A nanobody against archaeal elongation factor 1-beta

The surface this nanobody covered lies across the beta strands of elongation factor 1-beta from a Thermoproteota archaeon. It is a chemically mixed patch, with exposed leucines sitting among glutamates and arginines. All the structures and binding changes described here came from computation, and none was observed in an experiment.

The target sequence: MIGMARVLSLYRILVPPEVDLDAVKGAIPSALSEIGVQILEIEEAPLAFGVTAIRILLSAPEEEGVTDRIGEALSSIEGVSSVELERESRQG

The starting nanobody: QVQLVESGGGLVQAGGSLRLSCAASRRTIILADMAWFRQAPGKEREFVAKIDSFDGSTTYGDSVKGRFTISRDNAEYLVYLQMDSLKPEDTAVYYCAATYTDGSQYGPSEYEYWGQGTQVTVSS

Modelled complex:
């Protein structure tokens, strides 16, 4: 529907080994609460040297600037060392 | 973490057909590029086919082009490999693979997630 389009996006955040991973995961919903996103999946992937990647699949409104707002919100979570938009695709 | 599980392998006569399936355990797979590789005993893992997540474009290894078809069903989190006109040299373990990283995607090192493999044996 026009004006109802949503974008699937996959974000990857990095969490260093000294950071409480459960605290970071728990903060994701509240960090994103004002953006109108739907969190579809959260997936952990261990990397190297104790760093953990968290992949977050989101459904978000197709609006100008929404990707920047999501990235900023995720970057603001205490303990997150980096945020990357890995993939996106329009739903439908 | 995403898990990939192949099925549909078996024994088939030369000239016959098989359809392999790859089931994914997570919805994140709908944004992944997907591929099939195969490995015959004593050989390196060989690229067979890939399907792009963005536009659905497909690419095939030279030895299978025209005979094999990769497709995906994102609603069911499945990837297929239709194998027609099978030859004894198609005998191998076939692996499903997935990645979110852009790249050439012809080498096994380009892929992050792998299934356990399914045996295909083509008798003459």
């Amino acid at each position: 529907m026009i004006g109802m389009a949503r974008v699937l996006s996959l974000y990857r955040i990095l969490v260093p080994p000294e950071v409480d991973l459960d605290a970071v995961k728990g903060a994701i919903p509240s960090a994103l609460s004002e953006i109108g996103v739907q969190i579809l999946e959260i997936e952990e992937a261990p990397l190297a040297f104790g760093v953990t990647a968290i992949r977050i699949l989101l459904s978000a409104p197709e609006e100008e600037g929404v990707t920047d707002r999501i990235g900023e919100a995720l970057s603001s979570i205490e303990g997150v060392s980096s945020v990357e938009l890995e993939r996106e695709s329009r739903q439908g | 973490q995403v898990q990939l599980v192949e099925s549909g392998g078996g024994l088939v006569q030369a000239g016959g057909s098989l359809r392999l399936s790859c089931a994914a355990s997570r919805r994140t797979i709908i944004l992944a590029d997907m591929a099939w590789f195969r490995q015959a005993p004593g050989k390196e893992r060989e690229f067979v086919a890939k399907i792009d997540s963005f536009d659905g474009s497909t690419t095939y290894g030279d030895s299978v082009k025209g005979r094999f078809t990769i497709s995906r069903d994102n609603a069911e989190y499945l990837v297929y490999l239709q194998m027609d006109s099978l030859k004894p040299e198609d005998t191998a373990v076939y692996y499903c693979a997935a990645t979110y990283t852009d790249g050439s995607q012809y080498g096994p090192s380009e892929y992050e997630y792998w299934g356990q493999g399914t045996q295909v044996t083509v008798s003459s």

Residues are numbered sequentially along each chain, without an antibody numbering scheme.

In the starting model, the binder's CDR1 lay over target L8, L10 and L57, with T28, I30 and L31 doing the packing and R26 and R27 forming salt bridges to target E41. Binder D33, S53, Y100 and D102 gathered around target R87, while binder E112 and Y113 met target R55. In each round, a script made one or more swaps in the running best, which was the starting design until something outranked it.

Round 1 tried T101Y+Q105S+S109G, all in CDR3, and predicted binding stayed about the same. Binder T101 had only grazed target R87, whereas the tyrosine made a backbone hydrogen bond to it. Position 105 lost its faint touch on the same arginine, and 109 made no lasting contact in either form. In the framework, V2 lost a backbone hydrogen bond to target E43, so gains and losses may have cancelled. The starting design was kept.

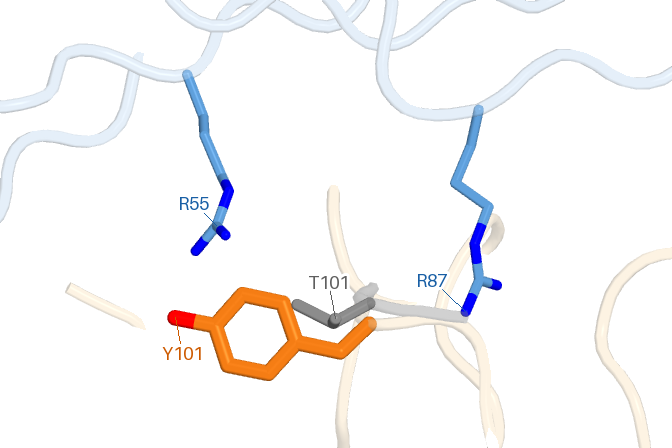
T101Y near target R55 and R87, with the old side chain in gray, the new one in orange and target residues in blue. The close-ups each come from a single predicted structure, whose polar contacts are dashed; the text follows the consensus of the predictions, so the two can differ.

In round 2, R26Q+I30L+D33Q was predicted to bind worse and was dropped. The model could not place this variant with confidence, leaving only the old contacts to reason from. Binder R26 had paired with target E41, D33 with target R87, and I30 had rested on target L8. Glutamine can hydrogen bond but has no charge, so losing the salt bridges was a plausible cause, although the reshaped side chain at 30 could also have contributed.

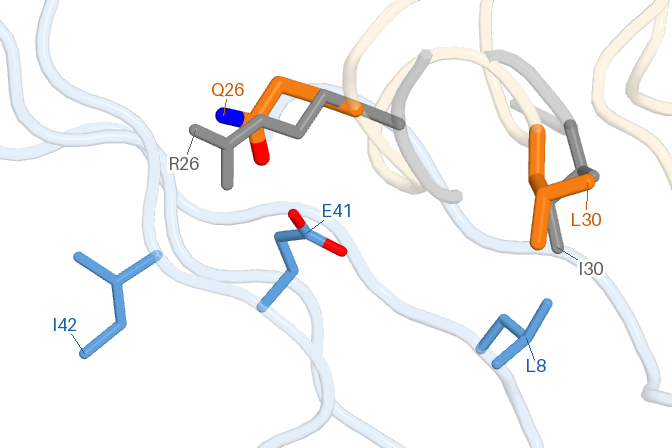
R26Q and I30L, shown with target L8, E41 and I42.

Round 3 brought T28I+F54R+Q105Y, which was predicted to bind better and became the running best. In CDR1, T28 had packed against target L10, E41 and L57 and hydrogen bonded to E43. Isoleucine gave up that bond and lay against target L10, L57 and R55, a reasonable setting for a nonpolar side chain. Nearby, binder R26 gained a salt bridge to target E43, and R27 a backbone hydrogen bond to target E41. In CDR2, F54 had just brushed target E88, and its replacement came close to target R87, a like-charge pairing that would ordinarily be unfavorable. Binder Y105 made no stable contact. The CDR1 changes offered the easiest explanation, but no swap was tested alone.

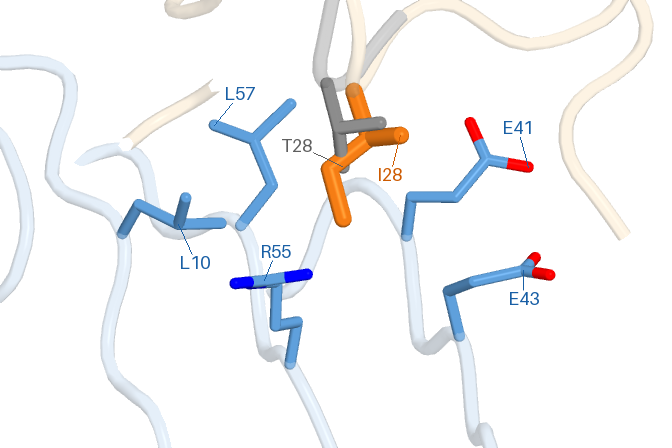
T28I among target L10, E41, E43, R55 and L57.

Round 4 made the single CDR3 swap E112D, and the prediction was for worse binding. The glutamate had formed a salt bridge with target R55, which the aspartate scarcely reached. Binder I28 also slipped off target L57, and L31 off target S9. With the charge unchanged and the side chain one carbon shorter, reach was the likely problem. The glutamate stayed.

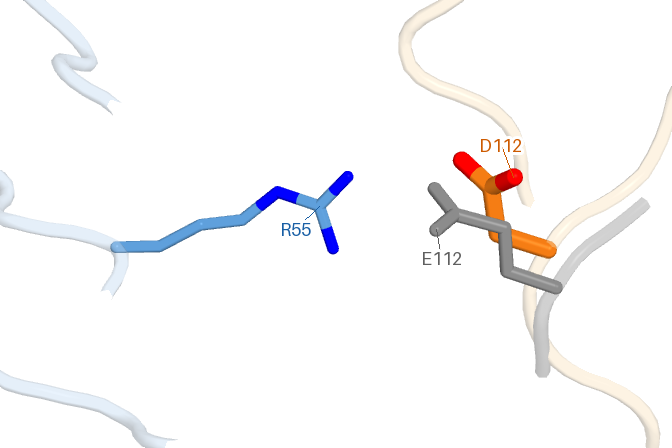
E112D beside target R55.

I29L, in round 5, was predicted to bind better and was carried forward. Neither side chain at this CDR1 position had a persistent contact with the target. The visible change was next door, where binder I30 took over from I28 in packing against target L57. Leucine may have let the loop settle differently, but the contacts did not really explain the gain.

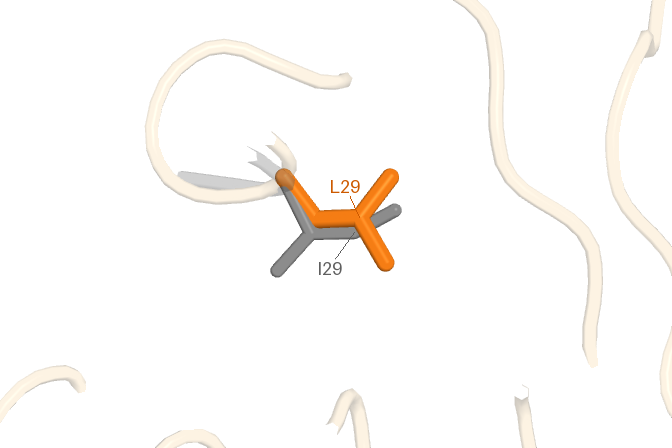
I29L, with no target residue close enough to be drawn.

Round 6 tested Y113D in CDR3, and predicted binding became far worse. The tyrosine had hydrogen bonded to target R55, while the aspartate held on to nothing, and the contact with target L57 passed back from binder I30 to I28. An acid might seem a natural partner for arginine, but this one was probably too short to stand in for the ring and its hydroxyl. The swap was discarded.

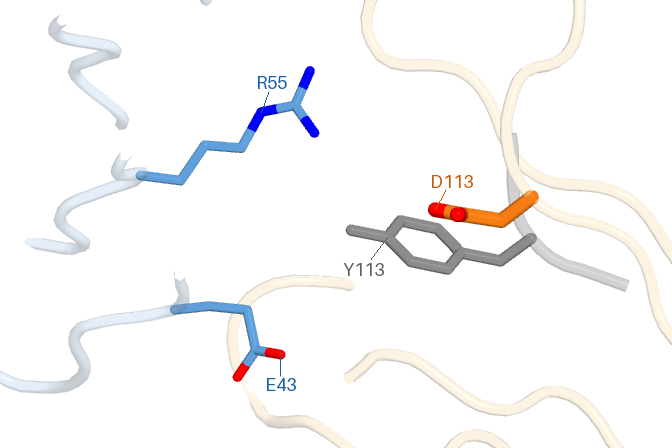
Y113D, shown with target E43 and R55.

For round 7 the swaps were D33Q+S53T+Y100M, one in each CDR, and the variant was predicted to bind far worse. Binder D33's salt bridge to target R87 dwindled to a passing touch, and T53 failed to keep the serine's hydrogen bond to that arginine. Binder M100 retained the tyrosine's packing on target L10, R55 and R87 and its backbone hydrogen bond to R87. Elsewhere, binder R54 picked up target S89 and I28 lost its packing on target E41. Weaker polar pairing around the target's R87 was a likely cause, though the swaps could not be separated. None was kept.

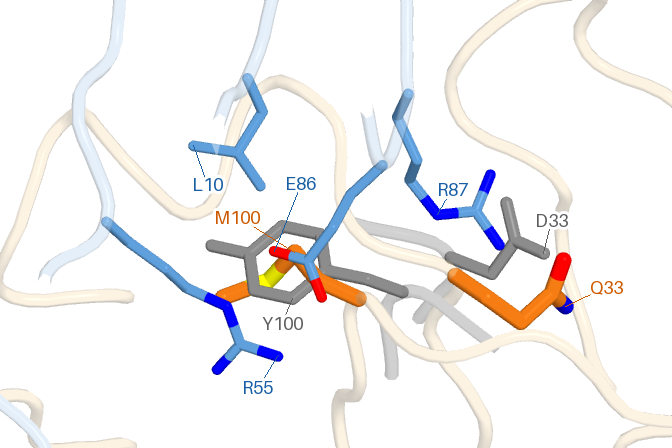
Y100M and D33Q, with target L10, R55, E86 and R87.

Round 8 combined T99P+T101K+E112Q in CDR3. This too was predicted to bind far worse, and it yielded no trustworthy placement. In the running best, T99 lightly touched target R87, T101 made a backbone hydrogen bond to it, and E112 paired with target R55. Proline could have strained the loop, lysine added positive charge near an arginine, and glutamine removed the charge needed for a salt bridge. Any of these might have mattered, and all were left behind.

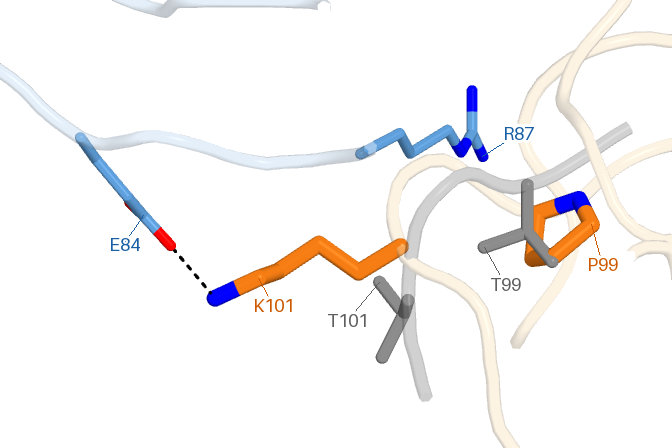
T101K and T99P near target E84 and R87.

With I28T+R54M+G103A in round 9, the model again predicted far worse binding. Binder I28 had been packing on target L10, E41 and R55, with a backbone hydrogen bond to E41. Threonine recovered its hydrogen bond to target E43 but lost both the R55 contact and the backbone bond. Binder R54 had packed against target R87 despite their shared charge, whereas methionine only skimmed target R87 and E88. Position 103 stayed clear of the target. Binder R27 gained packing and a salt bridge with target E41, evidently not enough to compensate, and the running best stood.

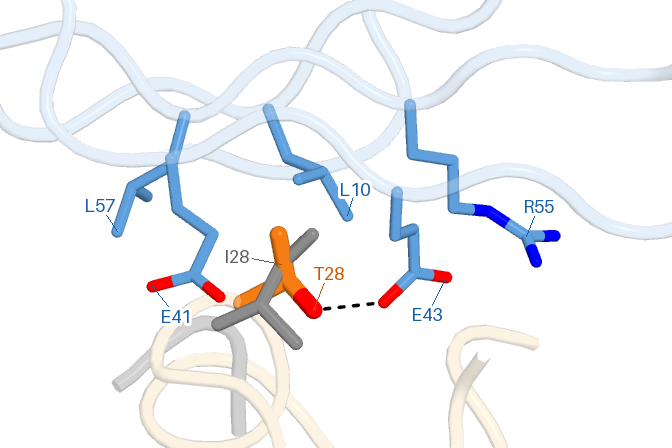
I28T, shown with target L10, E41, E43, R55 and L57.

Round 10, R54F+D102T+E112K, was predicted to bind far worse and was set aside. No reliable arrangement of the complex emerged. Binder D102 had formed a salt bridge with target R87, and E112 with target R55, so the swaps neutralized one acid and reversed the charge of the other. That seemed a poor match for these arginines, and the variant also gave up the side chain at 54 that had lain against target R87.

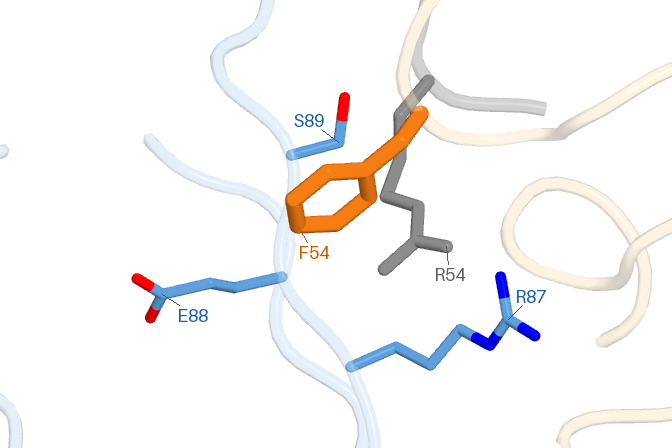
R54F, with target R87, E88 and S89.

Round 11 introduced I28V+Y100R+Y113W, for which predicted binding was far worse and the binding position uncertain. All the original residues had contacted target R55, I28 and Y100 by packing and Y113 by a hydrogen bond. Valine offered less nonpolar surface, tryptophan lacked the hydroxyl, and arginine at 100 would have put a positive charge between target R55 and R87. These were plausible liabilities rather than demonstrated ones. The variant was not retained.

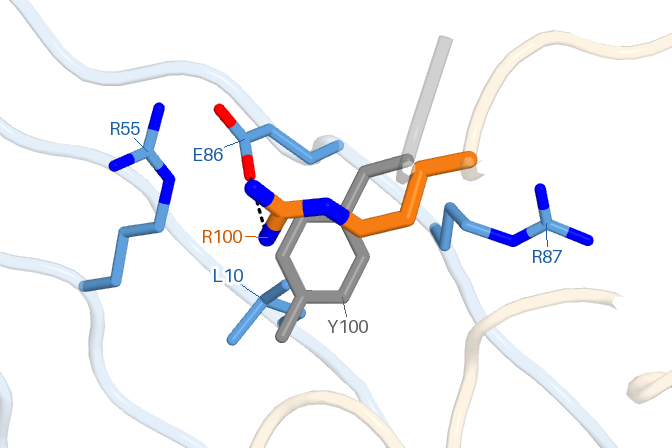
Y100R among target L10, R55, E86 and R87.

In round 12, I28F+L31S+T99G was predicted to bind far worse, again without a dependable model of the complex. Binder L31 had been spread across target L8, S9, L10, L57 and R87, and a small polar serine would be expected to leave much of that surface bare. Phenylalanine may have been too bulky for the space I28 filled beside target L10, and glycine at 99, where threonine had only grazed target R87, may have loosened CDR3. The running best was unchanged.

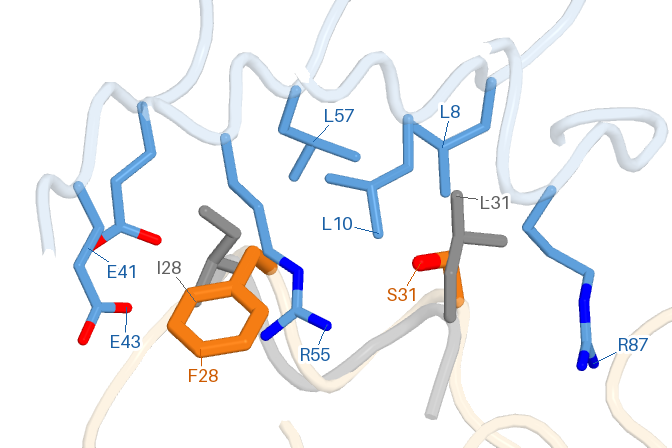
I28F and L31S, with target L8, L10, E41, E43, R55, L57 and R87.

The swaps in round 13 were L31W+R54E+D102N, and they led to far worse predicted binding. The model could not settle on how this variant sat. Tryptophan kept position 31 hydrophobic but may have been too large to fit among the target's leucines. Glutamate at 54 might have been expected to suit target R87, but asparagine at 102 simultaneously removed an established salt bridge to it. The individual effects could not be untangled, and the set was rejected.

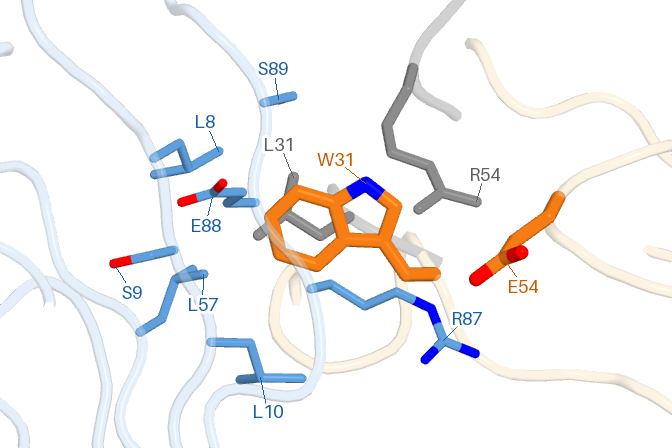
L31W and R54E, shown with target L8, S9, L10, L57, R87, E88 and S89.

Round 14 took Y113W on its own, and it was predicted to bind worse. The tyrosine's hydrogen bond to target R55 gave way to a marginal touch, and binder L31 lost its packing on target L10. Tryptophan cost less than aspartate had, which suggested that a large ring was of some use here but that the hydroxyl, held at the right distance, also mattered. The tyrosine was kept.

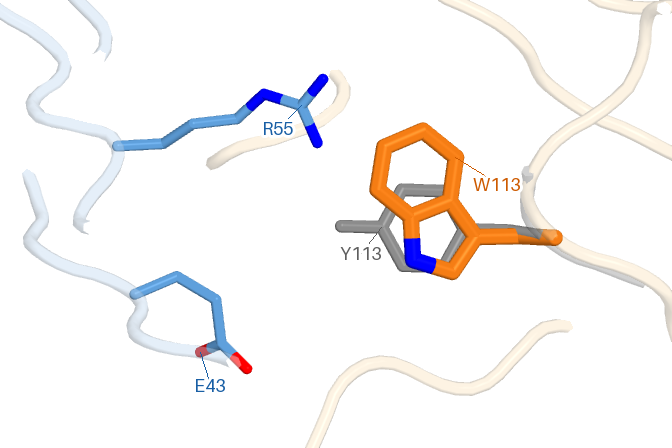
Y113W beside target E43 and R55.

Round 15 applied I28T+R54F+S109G, with predicted binding coming out far worse. As in round 9, binder T28 hydrogen bonded to target E43 but lost the packing on R55 and the backbone bond to E41, while binder R27 regained its salt bridge to target E41. Binder F54 had no firm contact where arginine had packed on target R87, and 109 remained out of contact. The shared pattern pointed to I28, R54 or both as valuable, so both stayed.

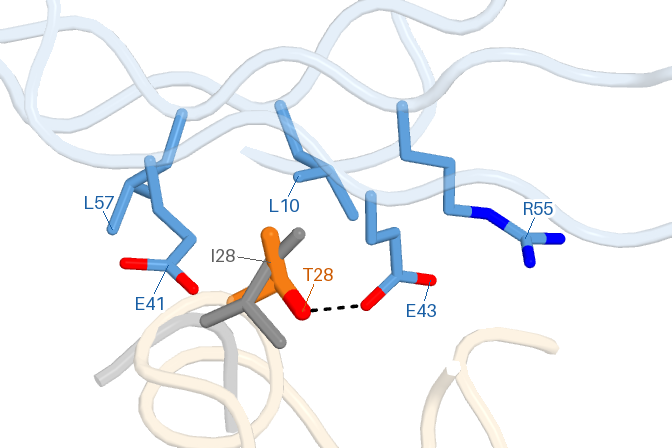
I28T, with target L10, E41, E43, R55 and L57.

Round 16 tried S53A+G107S+S109G, which was predicted to bind better and became the running best. Alanine in CDR2 gave up the serine's hydrogen bond to target R87 and hardly touched it, and binder I28 lost its packing on target E41. Neither CDR3 position engaged the target before or after. An effect on loop shape was possible, but the contacts did not account for the improvement. The lost hydrogen bond was apparently dispensable in this setting, which made its loss a less convincing explanation for round 7.

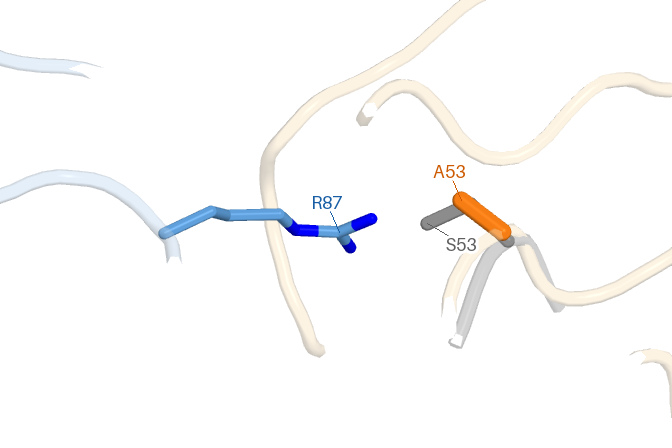
S53A beside target R87.

The best design overall carried T28I+I29L+S53A+F54R+Q105Y+G107S+S109G. It was predicted to bind far better than the start, and its interface was modelled with confidence.

Its sequence: QVQLVESGGGLVQAGGSLRLSCAASRRILILADMAWFRQAPGKEREFVAKIDARDGSTTYGDSVKGRFTISRDNAEYLVYLQMDSLKPEDTAVYYCAATYTDGSYYSPGEYEYWGQGTQVTVSS

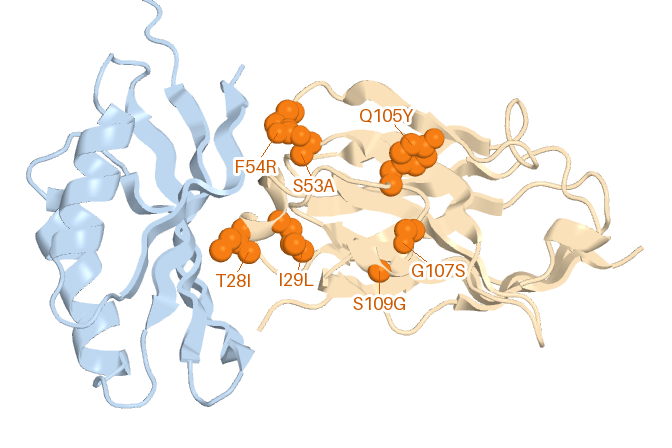
The whole final complex, with the target in pale blue, the binder in pale orange and the side chains that differ from the start as orange spheres.

For this target, the predictions favored medium-sized aliphatic side chains at binder 28, 30 and 31, covering target L8, L10 and L57, with Y100 packed against target L10, R55 and R87. The best design also had R26 pairing with target E41 and E43, D33 and D102 pairing with target R87, and R54 packed on target R87 and S89 despite the like charge. The case for these residues rested on combined swaps. Single swaps gave firmer support for leucine at 29, which acted without steady target contact, and for a full-length glutamate at 112 and a tyrosine at 113, both reaching target R55. The predictions argued against shortening the acid at 112 or trading Y113 for aspartate or tryptophan. More tentatively, they disfavored neutralizing or reversing the salt-bridging charges, and putting polar or bulky aromatic side chains at binder 28 and 31.